Antibody Fv designs against a Fulvivirga carrier domain

The target is a carrier domain-containing protein from a Fulvivirga bacterium, possibly one domain of the full protein. Its site spans short helices and adjoining loops, mixing hydrophobic and acidic side chains. All structures and outcomes here are computed, and none is measured.

Target sequence: MKVMQKVTKEYLVEWIKKEISHETGIEVPLVDVHTELINFRIDSIQTGAILQKLEKVLNLELGILMFWDYPTIDKLTDYLIEEINKKS

Starting Fv: VH: QVHLVQSGAEVKKPGASVKVSCKASGYTFTDYVIHWVRQAPGQRLEWMGWITGRIGNTRYSQKFQDRVTITRDTSASTAYMELSSLRSEDTAVYYCALNVGDGGTVLFGIWGQGTMVTVSS VL: DIVMTQSPDSLAVSLGERATINCKSSQNISSNKEGKNYLAWYQQKPGQPPKLLFYWASTRASGVPDRFSGSGSGTDFTLTISSLQAEDVAVYYCHQGRNMTATFGGGTKVEIK

Modelled complex:
Amino acid sequence: MKVMQKVTKEYLVEWIKKEISHETGIEVPLVDVHTELINFRIDSIQTGAILQKLEKVLNLELGILMFWDYPTIDKLTDYLIEEINKKS
Amino acid sequence: QVHLVQSGAEVKKPGASVKVSCKASGYTFTDYVIHWVRQAPGQRLEWMGWITGRIGNTRYSQKFQDRVTITRDTSASTAYMELSSLRSEDTAVYYCALNVGDGGTVLFGIWGQGTMVTVSS
Amino acid sequence: DIVMTQSPDSLAVSLGERATINCKSSQNISSNKEGKNYLAWYQQKPGQPPKLLFYWASTRASGVPDRFSGSGSGTDFTLTISSLQAEDVAVYYCHQGRNMTATFGGGTKVEIK
């Protein structure tokens, strides 16, 4: 039997770092989880696209205010883990 | 039809506080951000801060962060801006405005009618 | 912080003539992906709240007359009124909104000569 891999905060952090790296060119290890997302020079179209991908990957409805409510990778992933644990 | 209706004009003495309300209608309050912007007579518009309808997260401009508190009451679809330690230079019209920008973009599509706050000794 | 600088501070134009208002940002306010600019224009008449005219520099808001046009990119932006009407007497503000904050220009007062 193959066990489905549990979604962890570390997995989500790496996933989001890769998306930001793709949009900005910043190397993944250099993407600081405490930097506000607006300080990576990603625009509103890019942030909306990242949020939409997260909704699909996680099968969650996250709403358009996620980056306003949780403006850093660290805060956003804490929230996402809470929501995943509630629905699992 | 989307509306933002603000509380009436206030006259305050220096050192007092003022709390202005902004009642929203015509949209799902918890889906949007409300901003507060002020304008002193003959001066430019100044952004003061915002609040999310969803969880009440806030951001304040550095100029005002020590004296402004923005709150909301989701059951009343109302946002509030409280400015403390008032000075004469706080005499201004205070506006609430609905954010209509995509993602993290600030764009003021709908404005309240404005609330005149006069601070005089 | 991104500083928005408008010129001129005031402008007197004859009815039916062209009015041109300039706005400069201290930093590039273009989208990384699509080249869209996070610049808006507002019109404010005495005793009224501001009214949105343009967003993304050149996209006209609903109900804005065709004589208004917005242009520019990066750091330099222009609002043009091709044929000034009496009802266009107002103060015009540019505004950047890229960073979940807002910065307004100083305004340009447009008057009839």
């Amino acid at each position: 039997m193959k066990v489905m891999q549990k979604v962890t905060k570390e997995y989500l952090v790496e996933w989001i770092k890769k998306e930001i790296s793709h949009e900005t060119g910043i190397e993944v290890p250099l993407v600081d989880v405490h930097t506000e997302l607006i300080n990576f020079r990603i625009d509103s179209i890019q942030t909306g696209a990242i949020l939409q991908k997260l909704e699909k990957v996680l099968n969650l409805e996250l709403g358009i205010l996620m980056f306003w409510d949780y403006p850093t990778i660290d805060k956003l992933t804490d929230y996402l883990i809470e929501e995943i644990n509630k629905k699992s | 039809q989307v509306h933002l209706v603000q509380s009436g004009a206030e006259v305050k003495k220096p050192g007092a506080s003022v709390k202005v309300s902004c009642k929203a209608s015509g949209y799902t309050f918890t889906d949007y951000v409300i901003h507060w912007v002020r304008q002193a007579p003959g001066q430019r518009l100044e952004w003061m801060g915002w609040i999310t309808g969803r969880i009440g997260n806030t951001r304040y401009s550095q100029k005002f962060q020590d004296r402004v508190t923005i709150t909301r009451d989701t059951s009343a679809s109302t946002a509030y801006m409280e400015l403390s330690s008032l000075r004469s230079e706080d005499t201004a019209v205070y506006y609430c405005a609905l954010n209509v920008g995509d993602g993290g973009t600030v764009l003021f599509g709908i404005w309240g009618q404005g609330t005149m706050v006069t601070v005089s000794s | 912080d991104i500083v928005m600088t408008q010129s001129p501070d005031s402008l007197a134009v004859s009815l039916g003539e062209r009015a041109t208002i300039n706005c400069k940002s201290s930093q590039n306010i273009s989208s990384n992906k699509e080249g869209k600019n996070y610049l808006a224009w507002y019109q404010q008449k005495p005793g009224q709240p501001p009214k949105l005219l343009f967003y993304w520099a050149s996209t006209r808001a609903s109900g804005v007359p065709d004589r208004f046009s917005g242009s520019g990119s990066g750091t330099d932006f222009t609002l043009t009124i091709s044929s000034l009407q009496a009802e266009d007497v107002a103060v015009y503000y540019c505004h950047q909104g890229r960073n979940m904050t807002a910065t307004f220009g100083g305004g340009t007062k447009v008057e009839i000569k």

H: and L: mark the antibody's heavy and light chains, and unprefixed residues belong to the target. Numbering is sequential along each chain. At the start, the heavy chain surrounds W68 and D69, while CDR-L1 lies along D43 to Q46.

Design 1. L:M100Y changes a CDR-L3 methionine that rests against I38, F67 and W68. The predicted effect is favorable for binding. Tyrosine keeps the same partners, although hydrogen bonds from H:T105 to S44 and L:S31 to D43 drop out. A rigid ring probably suits this partly aromatic patch better than a flexible chain. The substitution is carried forward.

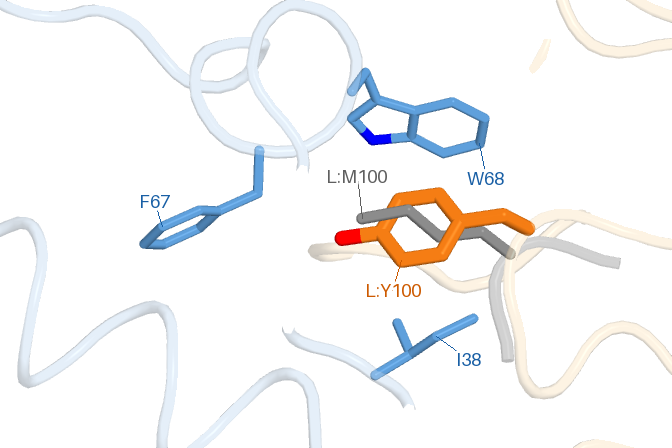
L:M100Y beside target I38, F67 and W68, with the old side chain gray, the new one orange and target residues blue. In every panel, a dashed line is a polar contact in that particular model; a bond that most other predictions lack is treated as absent in the text.

Design 2. H:I55T replaces a CDR-H2 isoleucine lying against D69 and Y70, and L:E34Y a CDR-L1 glutamate touching I45. Checked in silico, the pair looks like a binding downgrade. Threonine hydrogen-bonds to D69 but leaves Y70, while tyrosine touches I45 and Q46. Lost nonpolar cover on Y70 may outweigh the additions.

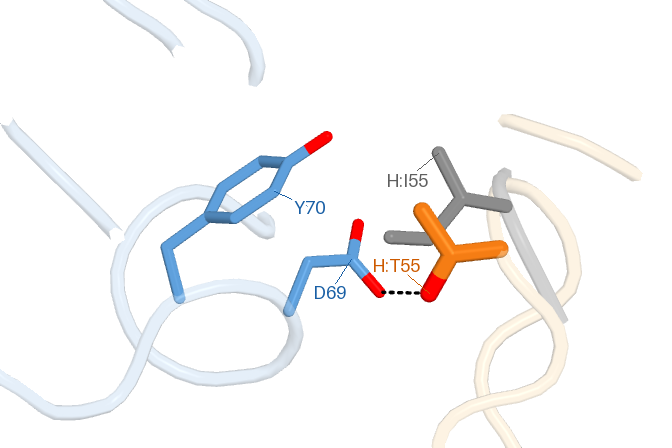
H:I55T with target D69 and Y70.

Design 3. H:N99I alters a CDR-H3 contact with W68, and L:Y38L a CDR-L1 tyrosine that grazes D43 and S44. Per the model, binding moves downward from the best design so far. Isoleucine still meets W68 and leucine touches D43 and I45, but the backbone hydrogen bond from H:G103 to W68 disappears, a possible cause.

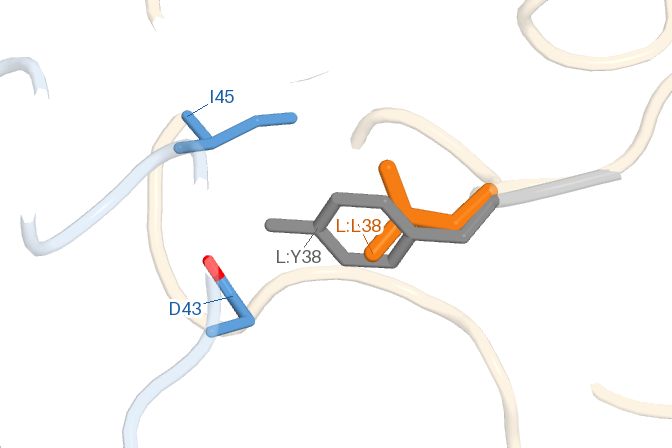
L:Y38L with target D43 and I45, the old binder laid onto the new pose.

Design 4. L:S31L replaces a CDR-L1 serine in slight contact with D43. In predicted binding, the advantage goes to the best design so far. Leucine reaches R41, I42 and D43, but neighboring L:N32 loses its hydrogen bonds to D43 and Q46. The added bulk seems to disturb those polar contacts.

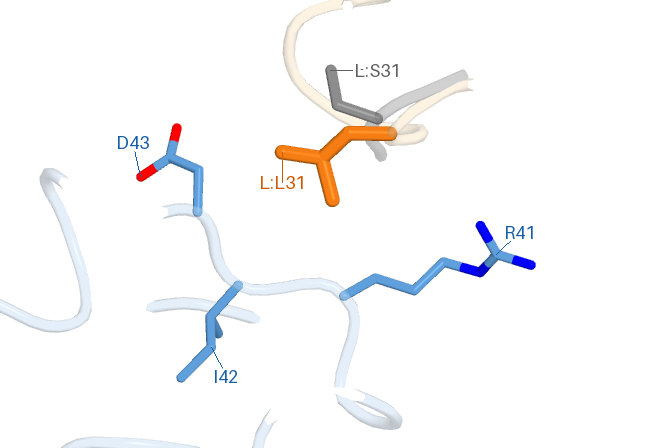
L:S31L with target R41, I42 and D43, the old binder laid onto the new pose.

Design 5. H:I55G removes the side chain against D69 and Y70, and L:K33R changes the CDR-L1 lysine that forms a salt bridge with E23. Together they produce a predicted loss in binding. Arginine keeps the bridge and adds I45 and Q46. Glycine bonds to D69 through its backbone, but H:R54 loses its D69 salt bridge and Y79 hydrogen bond, suggesting a less settled CDR-H2.

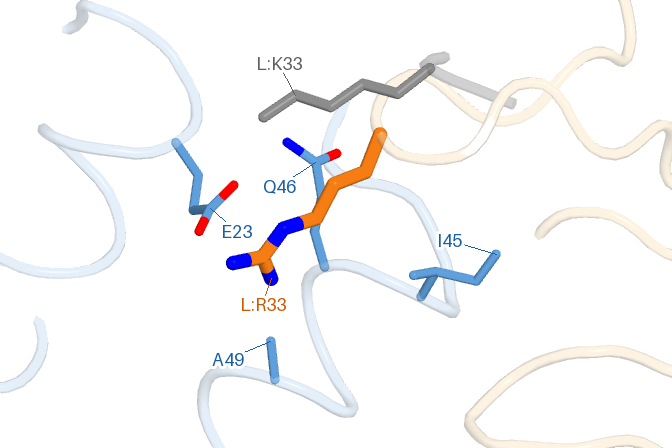
L:K33R with target E23, I45, Q46 and A49.

Design 6. H:I55T again replaces the isoleucine at D69 and Y70, now with L:Y100M reverting the tyrosine at I38, F67 and W68. The predicted effect is strongly unfavorable. Threonine trades Y70 for a hydrogen bond to D69, and methionine keeps the tyrosine's partners. The drop is consistent with design 1's preference for the ring, though both changes may contribute.

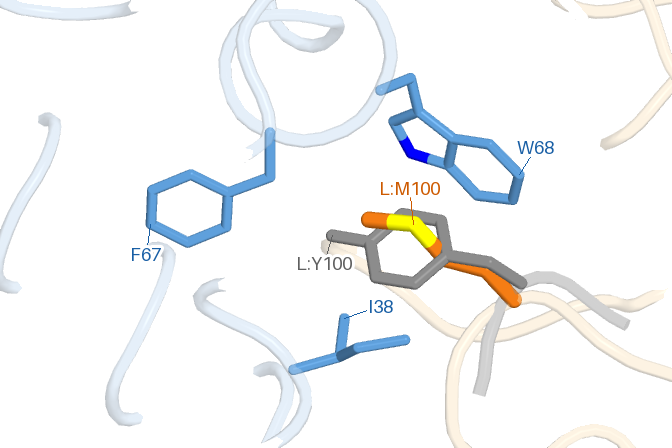
L:Y100M with target I38, F67 and W68.

Design 7. H:R54S replaces an arginine that pairs with D69, hydrogen-bonds to Y70 and Y79, and touches M66. H:I55D replaces its neighbor at D69 and Y70. In silico, this looks like a large binding downgrade. The model cannot place the variant reliably, so its contacts are unknown. Removing a positive charge and adding a negative one near D69 is plausibly repulsive.

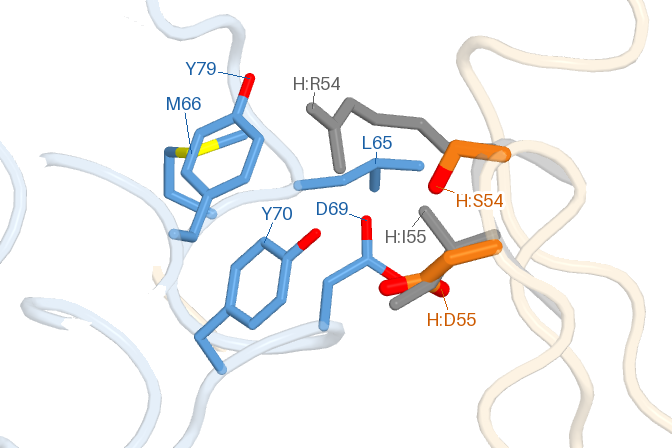
H:R54S and H:I55D with target L65, M66, D69, Y70 and Y79, the variant laid onto the earlier pose.

Design 8. H:V33K in CDR-H1 and H:T52Y in CDR-H2 change residues flanking W68, and the threonine also hydrogen-bonds to D69. Modelled binding moves sharply downward. No dependable pose emerges. Larger side chains may crowd the tryptophan, and lysine would bring charge into a nonpolar spot.

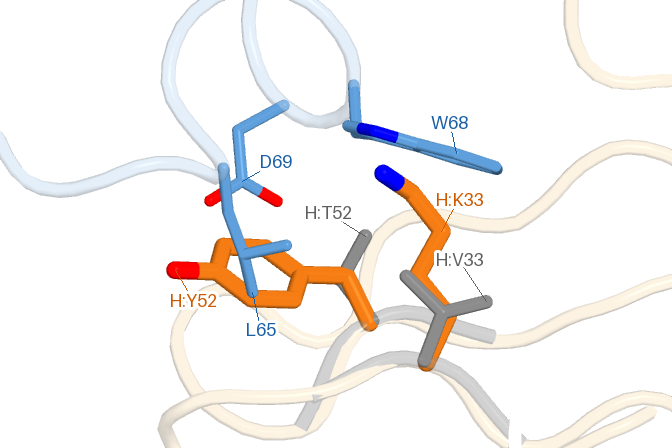
H:T52Y and H:V33K with target L65, W68 and D69, the variant laid onto the earlier pose.

Design 9. H:I55H changes the contact with D69 and Y70, and L:N32K replaces a CDR-L1 asparagine hydrogen-bonded to D43, Q46 and the R41 backbone. The best design so far holds a wide advantage in predicted binding. Histidine keeps both partners and bonds to Y70, but H:R54 loses its D69 bridge and Y79 bond. Lysine retains only the backbone bond to D43. Polar losses on both chains probably add up.

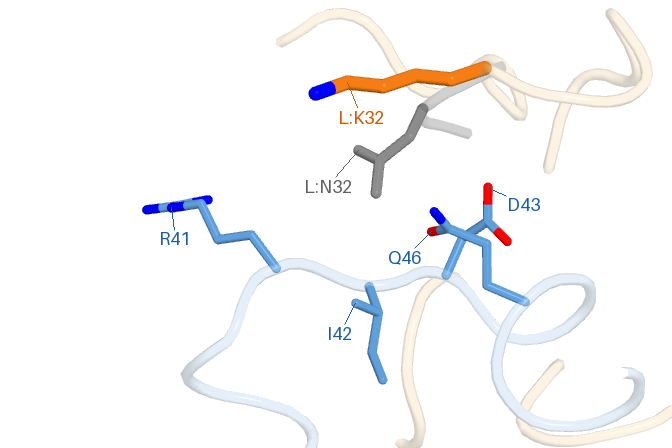
L:N32K with target R41, I42, D43 and Q46.

Design 10. H:V33A trims the valine against W68, and L:N32D replaces the asparagine bonded to R41, D43 and Q46. The pair produces a computed loss in binding. Alanine still touches W68, while aspartate keeps only the backbone bond to D43. Its side chain cannot donate hydrogen bonds as the amide does, and may repel D43.

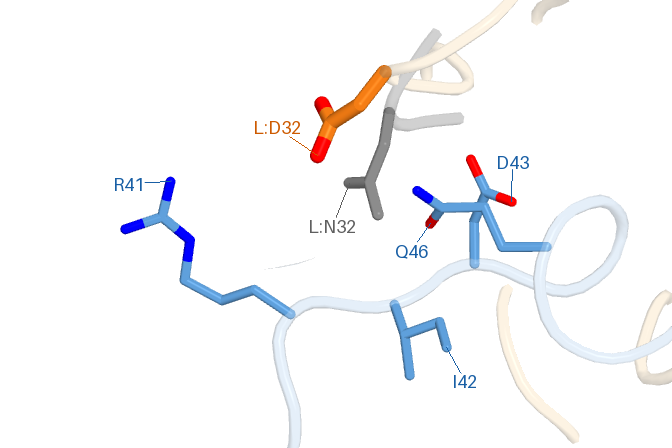
L:N32D with target R41, I42, D43 and Q46.

Design 11. H:I55P replaces the isoleucine at D69 and Y70, and L:S31T the serine brushing D43. The predicted effect is strongly unfavorable. The pose is too uncertain to read contacts from. Proline may distort CDR-H2, but its role is not isolated.

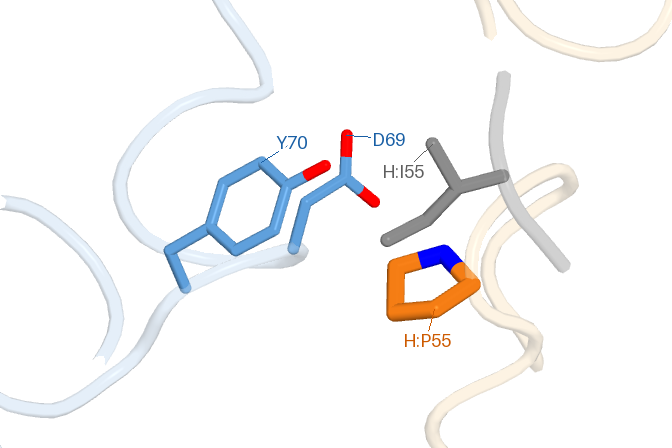
H:I55P with target D69 and Y70.

Design 12. H:T105V changes a CDR-H3 threonine that only skims S44 and W68, and L:N99L a CDR-L3 asparagine against I38. Checked in silico, this looks like a binding upgrade. Valine's backbone hydrogen-bonds to S44, and leucine spreads over I38, I42 and S44, while L:Y100 leaves I38. Better burial of the isoleucines is a likely reason, though neither substitution is tested alone. Both are carried forward.

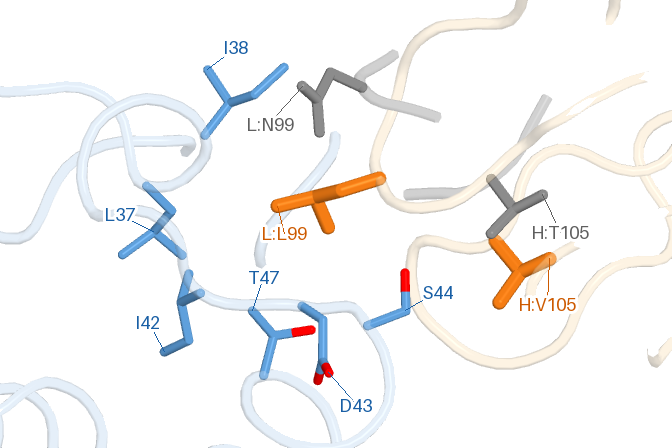
L:N99L and H:T105V with target L37, I38, I42, D43, S44 and T47.

Design 13. H:N99V replaces the asparagine against W68, and L:N32T the one bonded to D43 and Q46. Per the model, binding falls far below the best design so far. Valine makes no lasting target contact, and threonine keeps only the Q46 bond. As in design 3, H:G103 loses its bond to W68, hinting that H:N99 supports the shape of CDR-H3.

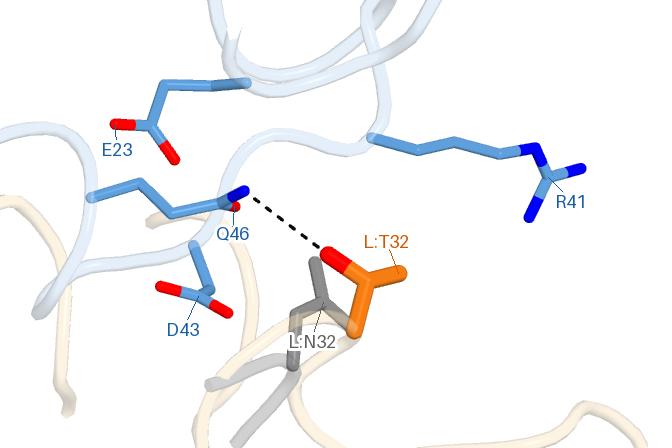
L:N32T with target E23, R41, D43 and Q46.

Design 14. H:R54G removes the arginine that engages M66, D69, Y70 and Y79. Predicted binding favors the best design so far. Glycine only brushes L65 and D69. With no other substitution present, the loss probably reflects the arginine's reach, charge and hydrogen bonds.

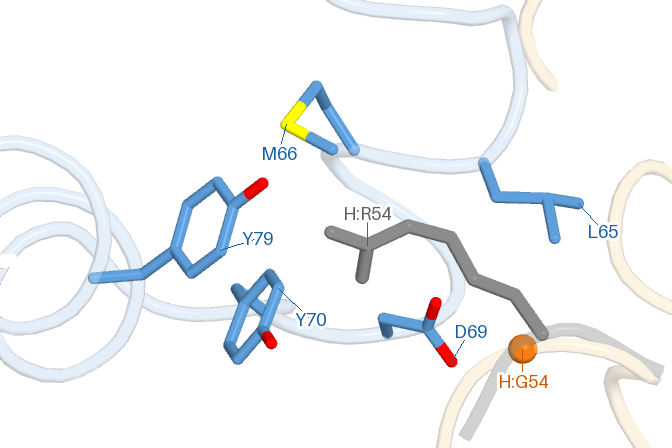
H:R54G with target L65, M66, D69, Y70 and Y79.

Design 15. L:Y100N replaces the ring now lying against F67 and W68. It produces a large predicted loss in binding. Asparagine touches only W68, and the backbone bonds from H:V105 and L:R98 to S44 vanish. A small polar residue seems unable to fill this space, loosening nearby contacts too.

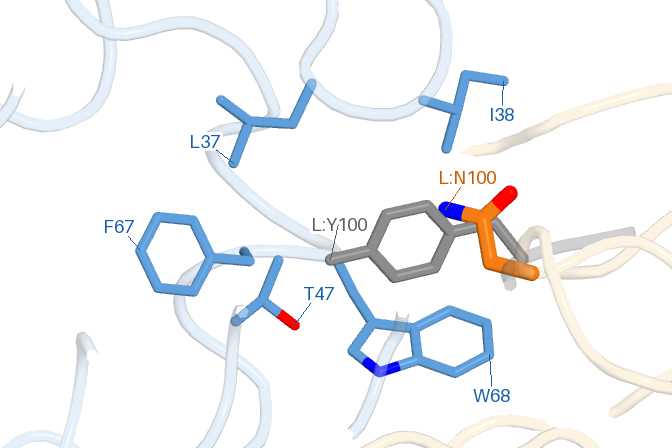
L:Y100N with target L37, I38, T47, F67 and W68.

Design 16. H:G103S changes the CDR-H3 glycine whose backbone bonds to W68. L:Y38F changes a tyrosine that now lies against, and hydrogen-bonds to, D43, S44 and I45. The predicted effect is favorable. Serine keeps the backbone bond, and phenylalanine keeps the packing without the hydroxyl. H:H35 gains contact with W68, L:K33 with I45, and L:S31 bonds to D43. These may reflect a closer fit, but the contacts do not show which substitution helps. Both are carried forward.

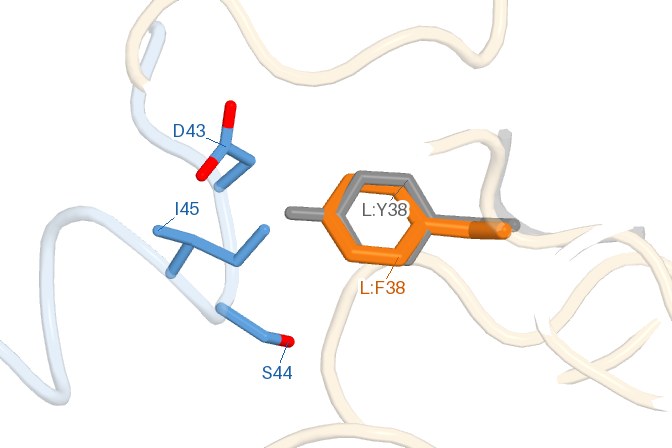
L:Y38F with target D43, S44 and I45.

Design 17. H:N57W replaces a CDR-H2 asparagine that bonds to the W68 backbone and touches D69. L:R98K changes a CDR-L3 arginine that touches D43 and bonds to S44 through its backbone. In silico, this looks like a major binding downgrade. Tryptophan meets P71 instead, lysine keeps only D43, and H:S103 also loses its bond to W68. The new packing apparently cannot replace the missing hydrogen bonds.

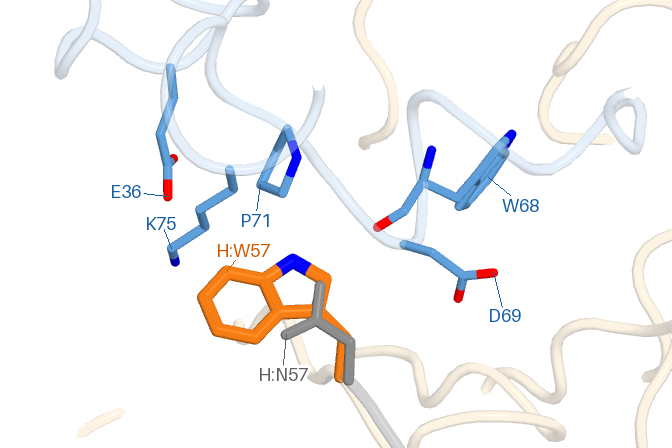
H:N57W with target E36, W68, D69, P71 and K75.

Design 18. H:D102H changes a CDR-H3 aspartate without a persistent target contact, and L:K36L a CDR-L1 lysine against I45. Modelled binding moves steeply downward. Histidine only grazes S44, leucine hardly reaches I45, and the contacts gained in design 16 disappear. These changes do not clearly explain so large a drop.

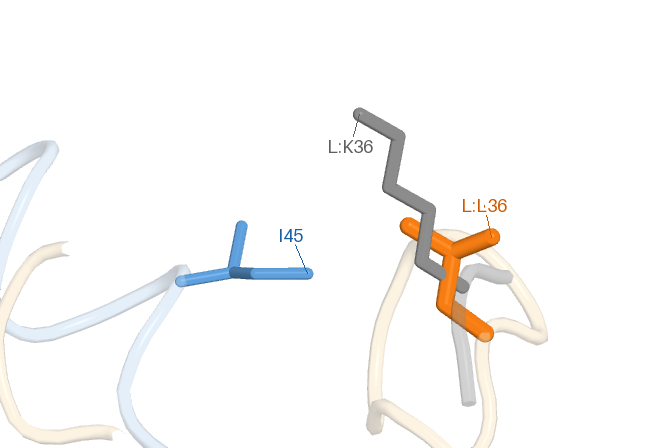
L:K36L with target I45.

The best design overall is design 16, carrying H:G103S, H:T105V, L:Y38F, L:N99L and L:M100Y. Its predicted binding is far better than the start's, and the model is confident in its interface.

Final Fv: VH: QVHLVQSGAEVKKPGASVKVSCKASGYTFTDYVIHWVRQAPGQRLEWMGWITGRIGNTRYSQKFQDRVTITRDTSASTAYMELSSLRSEDTAVYYCALNVGDSGVVLFGIWGQGTMVTVSS VL: DIVMTQSPDSLAVSLGERATINCKSSQNISSNKEGKNFLAWYQQKPGQPPKLLFYWASTRASGVPDRFSGSGSGTDFTLTISSLQAEDVAVYYCHQGRLYTATFGGGTKVEIK

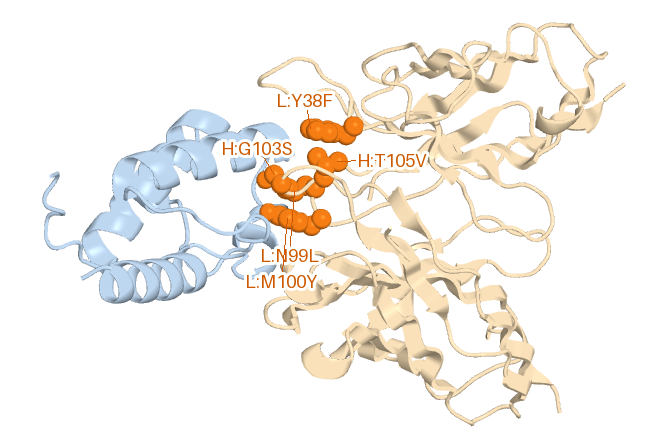
The whole final complex, with the target pale blue, the binder pale orange and side chains that differ from the start as orange spheres.

The predictions favor a binder that encloses W68 and covers the hydrophobic surface beside it. An aromatic ring at L:100, against F67 and W68, has the clearest support, outperforming both methionine and asparagine. Leucine at L:99 over I38 and I42, valine at H:105, serine at H:103 and phenylalanine at L:38 are favored in the pairs tested. Around W68, the model prefers the existing compact residues H:V33, H:T52, H:N57 and H:N99.

At the edges, the predictions favor arginine at H:54 reaching Y79 near acidic D69, isoleucine at H:55 covering Y70, and a small L:S31 and neutral L:N32 beside D43 and Q46. The final design also keeps backbone hydrogen bonds to S44 and W68, and salt bridges from H:R59 to E36 and L:K33 to E23. The results argue against acidic residues near D43 or D69, crowding at W68 from the heavy chain, and bulk that adds contacts at the cost of neighboring hydrogen bonds.